# Shaping a minibinder for an MSS4 homolog

A phenylalanine on a short helix is the landmark of this site on the Schizosaccharomyces homolog of the guanine nucleotide exchange factor MSS4. Beside it lie a strand and loops bearing acidic side chains.

The target sequence: MSNLRIVCQHCPSVVFNNKRPDVVKRPTMSAMLHSETQEDLETDDFFLLKDPFAFDNVSVSKPLANNYKLLACADCEKGPLGYYDSKNNEYLLLCSLEKN

The starting minibinder, 77 residues long: MELRKYSWVYKTKEGTLSGSFELPVDESEERVREVAREILKELRKKFGKAKFAVSYEDKDGNEWLYIFANGSILPVN

The predicted pose of the binder on its target:
Amino acid sequence: MSNLRIVCQHCPSVVFNNKRPDVVKRPTMSAMLHSETQEDLETDDFFLLKDPFAFDNVSVSKPLANNYKLLACADCEKGPLGYYDSKNNEYLLLCSLEKN
Amino acid sequence: MELRKYSWVYKTKEGTLSGSFELPVDESEERVREVAREILKELRKKFGKAKFAVSYEDKDGNEWLYIFANGSILPVN
């Protein structure tokens, strides 16, 4: 299996550079944000991680709706990179970040 | 003067180190990163490269967690 490398879209920081995680279907970010949505936030494909130390650079920030917290770049604090589901201990990285 | 406590961990291959520092609650984010960077620099010298995490709880009770790759923190801007 090849590595997955995700770079922040707003600064040079490498968010993730590790073994490619499993891809899962989870609720879209648009469903939880209650705002006009971007196309990236309408996708339901996520790389699944169980350990935040698998990331090279991540901020787990303010709660969103329910038990979800925003994932953002730790250096510039911009995102979204995905979300953390604290109920299931799942760090969900947007698959769309790989090819944009 | 009201202080905010920042907790950090440094996850080396041989074990996890931890500590804390305090800064005024009205301190700039740039200054917080500066202090964290100095701590990281010393840890890197003594223990080699590892992942560094910093966390704190804001006045509304929200917990913030930051993880920095390979023991480095980029400058603000």

All structures and changes in binding described here are computed predictions, unconfirmed by measurement.

The binder's fourth strand pairs its backbone with target V58 and V60, while binder V9, K11, K51, A53 and I67 surround the landmark, F53. Mutations always refer to the binder. Each variant is built on and compared with the template, the best design so far.

## K51Y/N62D

What happens with tyrosine in the third strand and aspartate in the fourth? Binding is predicted to be weaker, and the variant finds no reliable pose. Binder K51 hydrogen-bonds to the backbone of target F53, A54 and F55 and forms a salt bridge with D56, a network that uncharged tyrosine is unlikely to reproduce. Binder N62 only grazes target P63.

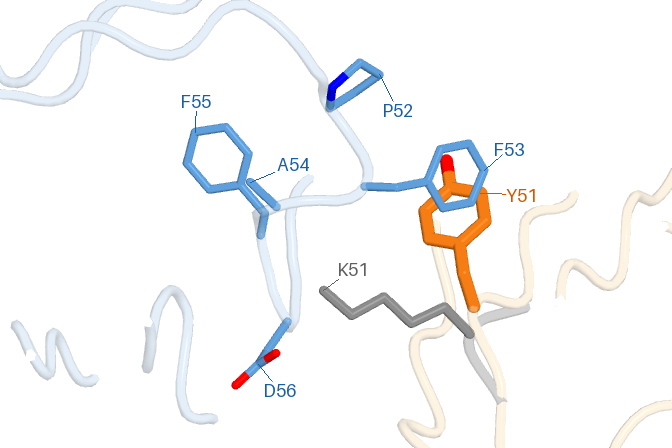
K51Y laid onto the template's pose near target F53 and D56, with the old side chain gray, the new one orange and target residues blue. Throughout, dashed lines are the polar contacts of just the one model drawn; the text follows the consensus of the predictions, so the two can differ.

## N62D/I67V

How does the same aspartate fare alongside a smaller residue at 67? Predicted binding stays about the same, so the template stands. Binder V67 loses isoleucine's contact with target F53 but keeps P52 and V58, while D62 merely brushes target K69. Binder I73 gains packing against target D75.

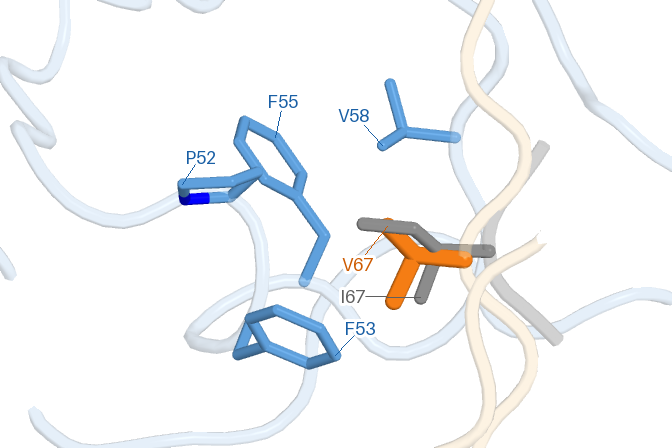
I67V with target P52, F53, F55 and V58.

## N62D

What does N62D do alone? It is predicted to bind about as tightly as the template and is not kept. Either side chain scarcely reaches target P63. This indifference points to K51Y as the likely cause of the earlier loss.

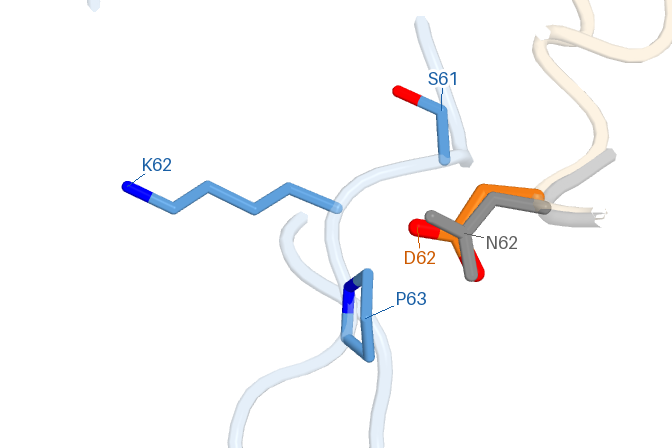
N62D beside target S61, K62 and P63.

## K51R/I73L

What about arginine at 51, with leucine at loop position 73? This variant is predicted to bind more weakly, with no dependable placement. Arginine keeps the charge, but its broad, flat tip may fit poorly where lysine meets the target backbone. Binder I73 has only a glancing contact with target D75, though its mutation could contribute.

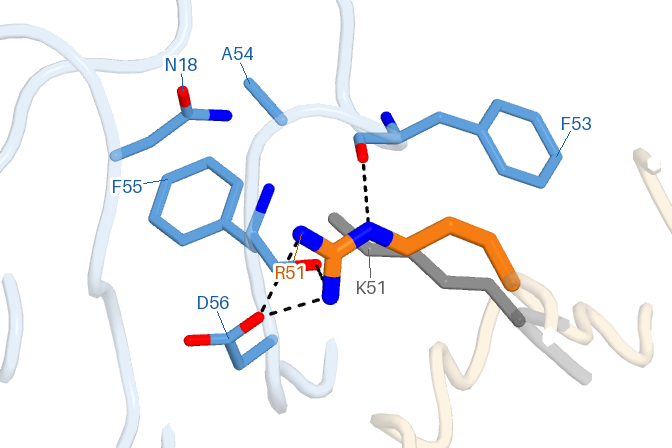
K51R with target F53, A54, F55 and D56.

## K11E/A53P

How do glutamate in the first strand and proline in the third behave? The pair is predicted to bind more weakly, and its pose is uncertain. Both original residues rest against target F53. Glutamate brings negative charge toward an acidic surface, and proline removes a backbone hydrogen-bond donor from a strand, so either could be responsible.

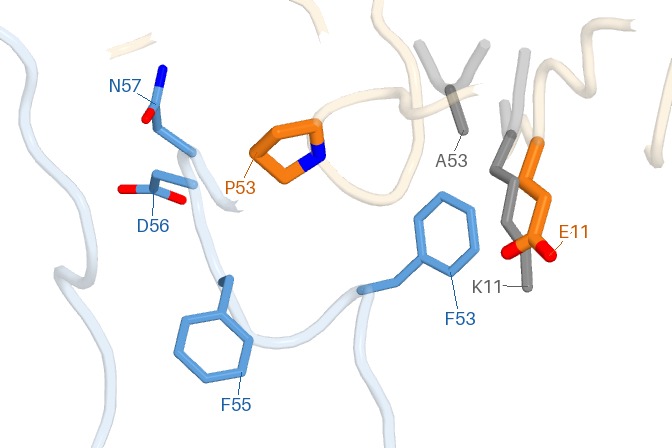
K11E/A53P laid onto the template's pose near target F53 and D56.

## F52L/A53M

What follows from leucine and methionine side by side in the third strand? The variant is predicted to bind more tightly and becomes the template. Binder M53 lies against target F53 as alanine did, and its long, flexible side chain may cover more of the ring. Position 52 has no lasting target contact before or after, but could act through the fold.

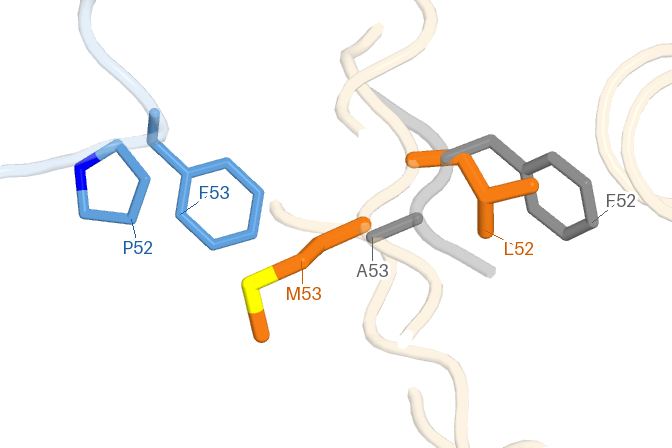
F52L/A53M near target P52 and F53.

## R33K/L65V

What about lysine in the helix and valine in the fourth strand? Binding is expected to weaken. Binder K33 retains the salt bridge to target E77 and adds hydrogen bonds to the backbone of A74 and D75. Binder V65 keeps its backbone pairing but loses leucine's packing on target P52 and V60, and binder L74 leaves target P12. Lost packing is the likelier explanation.

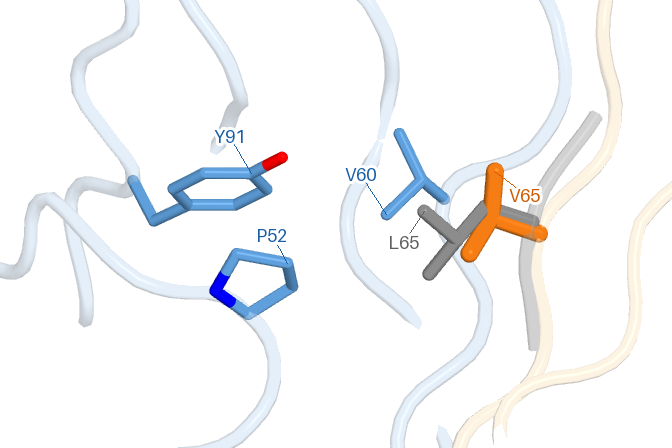
L65V with target P52, V60 and Y91.

## K51A/S72V

How does alanine at 51 fare with valine at loop position 72? This variant is predicted to bind much more weakly, and no convincing complex emerges. Alanine can supply neither lysine's hydrogen bonds nor its salt bridge to target D56. Binder S72 only skims target S13 and D75, making the missing lysine the stronger suspect.

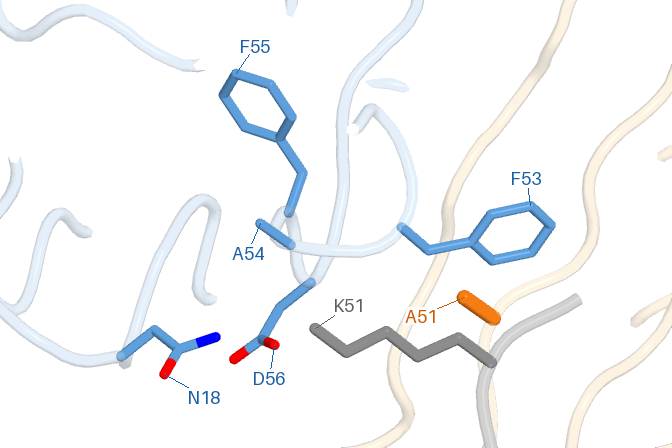
K51A with target F53, A54, F55 and D56.

## M53V/L65I

What do valine at 53 and isoleucine at 65 bring? Much weaker binding is predicted, without a settled pose. Binder M53 covers target F53, and binder L65 lies on target P52 and V60. Both replacements branch close to the backbone, which may suit these spots poorly despite their hydrophobicity.

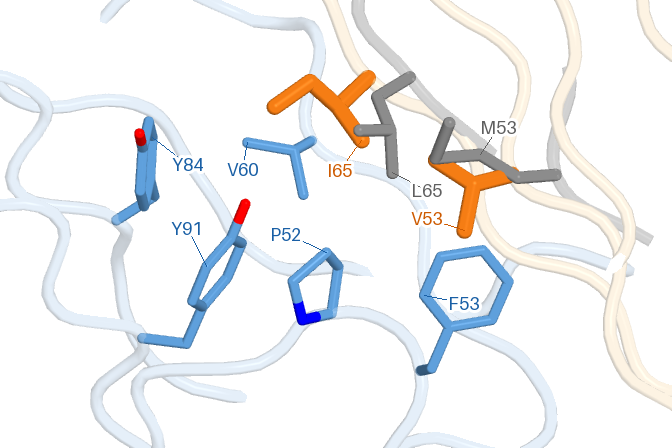
M53V/L65I with target P52, F53, V60 and Y91.

## R33L/E63V

What if two charged residues become hydrophobic? The variant is predicted to bind far more weakly and cannot be placed with confidence. Leucine cannot replace the salt bridge from binder R33 to target E77. Binder E63 bonds to target K69 through its backbone, which valine retains, so any harm there may be indirect.

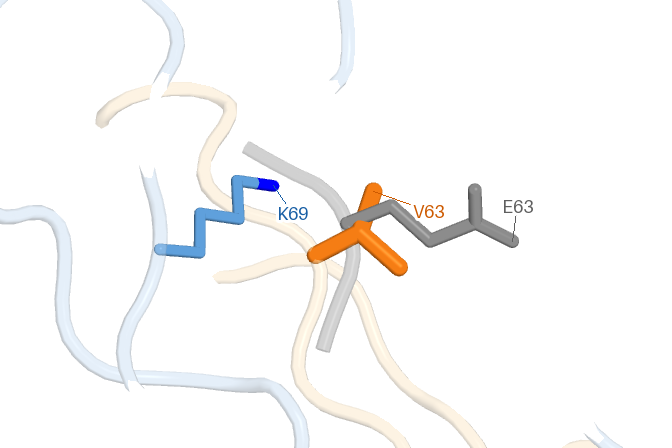
E63V beside target K69.

## K11E/L74Y

How does K11E fare with tyrosine at loop position 74? Predicted binding weakens, and the pose is unreliable. Binder K11 rests on target F53, and binder L74 on target P12. Glutamate could be repelled by nearby target D51, although the bulkier tyrosine may also interfere.

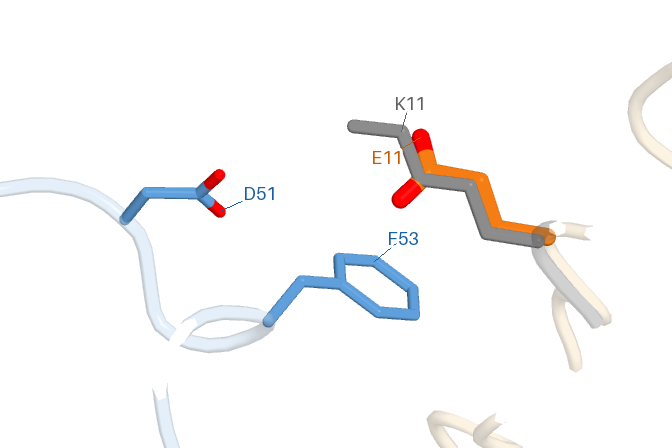
K11E near target D51 and F53.

## E63S/I67E

What comes of serine at 63 and glutamate at 67? The design is predicted to bind much more weakly, with no credible pose. Binder I67 sits against target P52 and V58, nonpolar neighbors that offer a charge little compensation for shedding water. Serine could in principle keep the backbone bond to target K69.

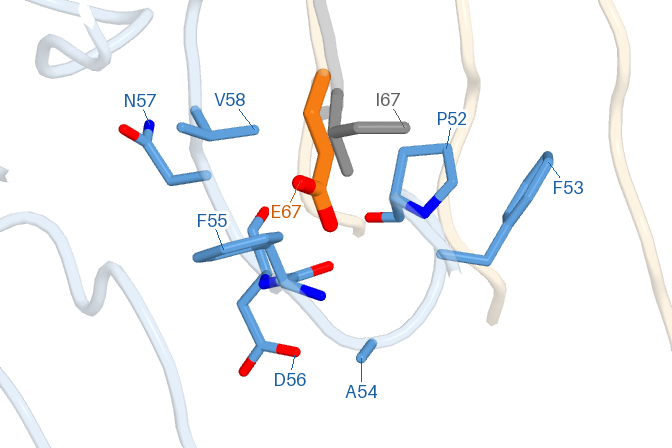
I67E laid onto the template's pose near target P52, F53 and V58.

## L65M/G71S

What about methionine at 65 and serine at loop position 71? Together they are predicted to bind more tightly, and both are carried forward. Binder M65 preserves leucine's packing on target P52 and V60 and its backbone pairing. Neither glycine nor serine holds a persistent target contact at this stage, so the contacts leave the gain unexplained.

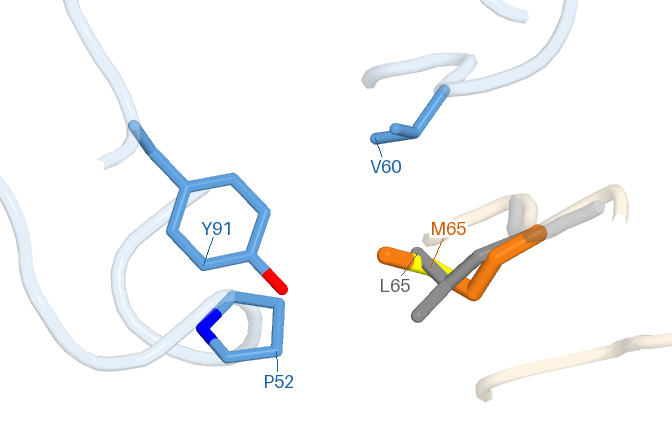
L65M with target P52, V60 and Y91.

## W64F/I67E

How does I67E behave beside phenylalanine at 64? Far weaker binding is predicted, and the binder's position is unresolved. Binder W64 leans on target S61, and binder I67 on target P52, F53 and V58. Phenylalanine is a fairly conservative replacement, so the charge shared by both I67E variants is the more plausible cause.

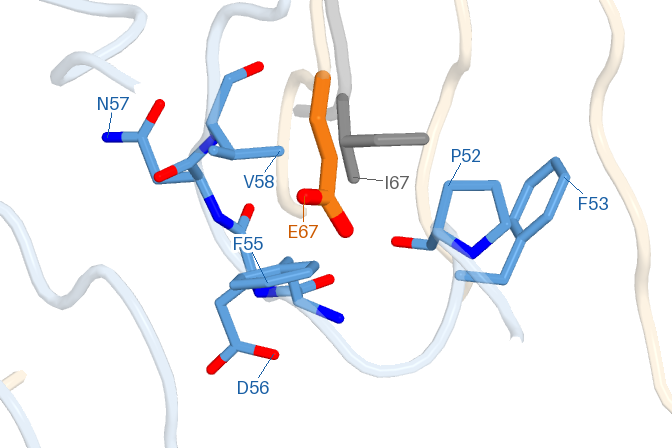
I67E laid onto the template's pose among target P52, F53 and V58.

## R37S/M65W

What happens with serine in the helix and tryptophan at 65? This pair is predicted to bind much more weakly. Binder S37 loses arginine's salt bridge to target D75. Binder W65 gives up target P52, keeps V60, reaches Y84 and Y91, and hydrogen-bonds to Y91, while binder W64 gains target K62. The added contacts apparently cannot offset the losses.

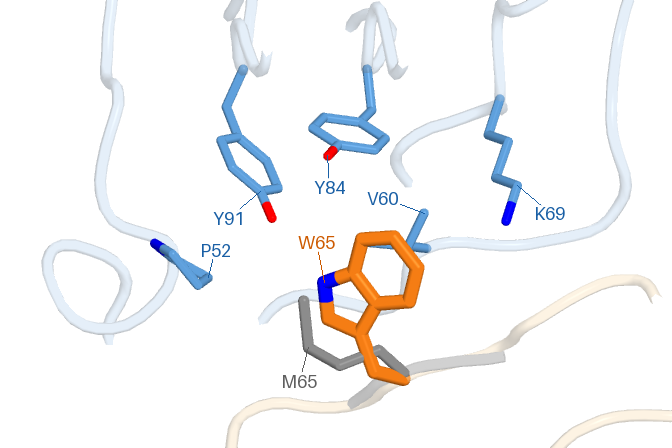
M65W with target P52, V60, Y84 and Y91.

## I67V

What does I67V do alone? Predicted binding is essentially unchanged, and isoleucine stays. Valine again loses target F53 while keeping P52 and V58, suggesting that nonpolar character matters more here than reaching the ring.

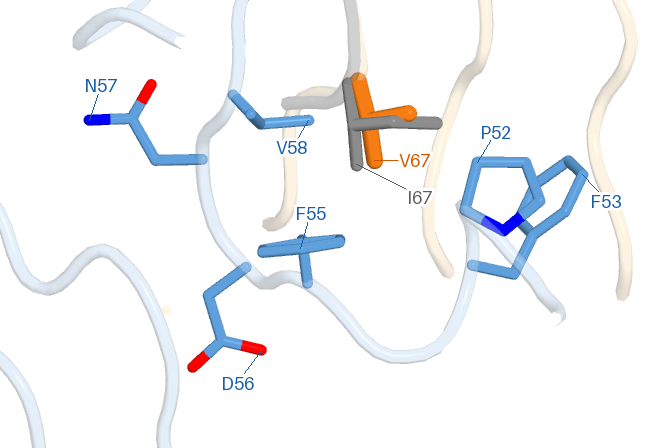
I67V with target P52, F53 and V58.

## L74P

How does proline behave at loop position 74? The variant is predicted to bind much more tightly and becomes the template. Leucine only brushed target S13, and proline makes no sustained contact. Elsewhere, the backbone of binder A69 gains a hydrogen bond to target N57, while binder K11 loses a salt bridge to target D51. Proline restricts backbone motion, so it may help by holding the loop in a favorable shape.

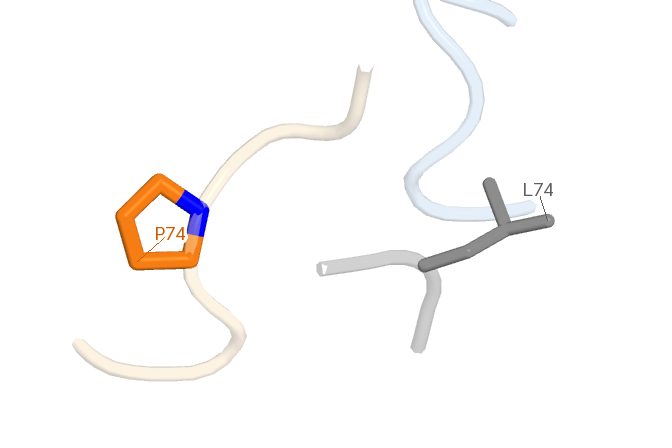
L74P with the old binder laid onto the new pose and no target residue close enough to draw.

## Y66E/S72A

What about glutamate in the fourth strand and alanine in the loop? Binding is predicted to be far weaker. Binder E66 gains a hydrogen bond to target S59 and packing on A74, but trades tyrosine's bond to target E77 for a probably repulsive pairing of like charges. Binder position 72 shifts from target P12 to N57. Binder R37 and A69 lose their bonds to target N57, and binder F68 leaves target A74.

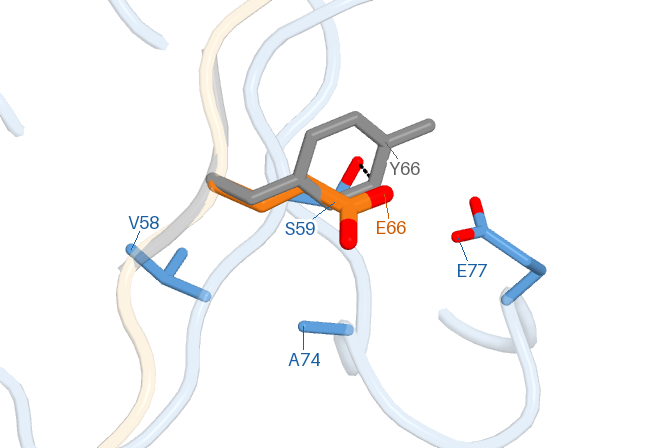
Y66E with target S59, A74 and E77.

## K11L/R37K

What follows from leucine at 11 and lysine at 37? The variant is predicted to bind more weakly. Binder L11 still touches target F53, and binder K37 keeps the salt bridge to target D75 but loses arginine's hydrogen bond to N57. Binder A69 also loses target N57, and binder V9 leaves target F53. Charge alone may be insufficient at 37, though K11L could share the blame.

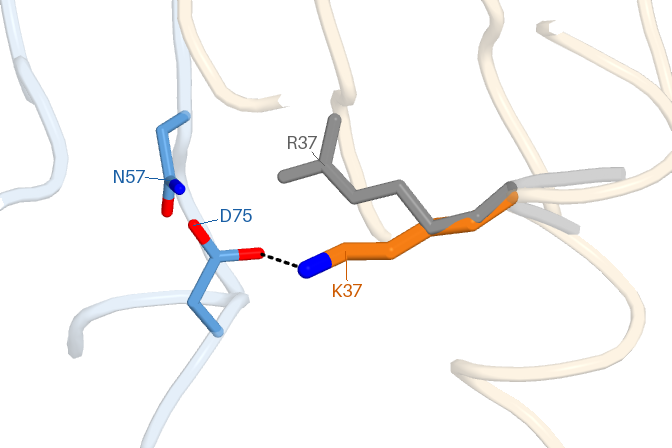
R37K with target N57 and D75.

## What this target wants

The best design carries F52L/A53M/L65M/G71S/L74P and is predicted to bind much more tightly than the start, in a confidently modelled complex.

Its sequence: MELRKYSWVYKTKEGTLSGSFELPVDESEERVREVAREILKELRKKFGKAKLMVSYEDKDGNEWMYIFANSSIPPVN

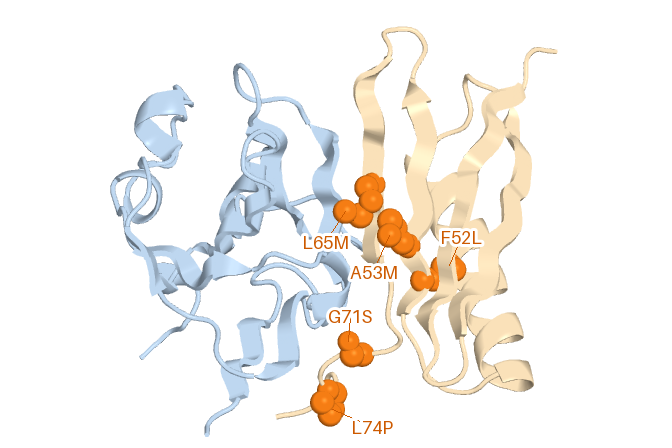
The final complex, with the target pale blue, the binder pale orange and side chains that differ from the start as orange spheres.

The predictions favor a binder strand paired with target V58 and V60, carrying methionine at 65 and isoleucine or valine at 67 against target P52. Around target F53, they favor binder V9, K11 and M53, with lysine at 51 reaching the target backbone and D56. The acidic loop suits binder R33 and R37, with binder Y66 hydrogen-bonding to target E77.

Proline is favored at binder 74, the only position where a lone mutation improves predicted binding. In the final model, the loop before it lies against the target: binder S71 bonds to target V14, D56 and N57, and binder I73 packs on target V7 and P12.

The predictions argue against replacing binder K51 or either helix arginine, against glutamate at 11, 66 or 67, against valine or proline at 53, and against valine, isoleucine or tryptophan at 65. These warnings come from paired mutations, so the blame for any one remains an inference.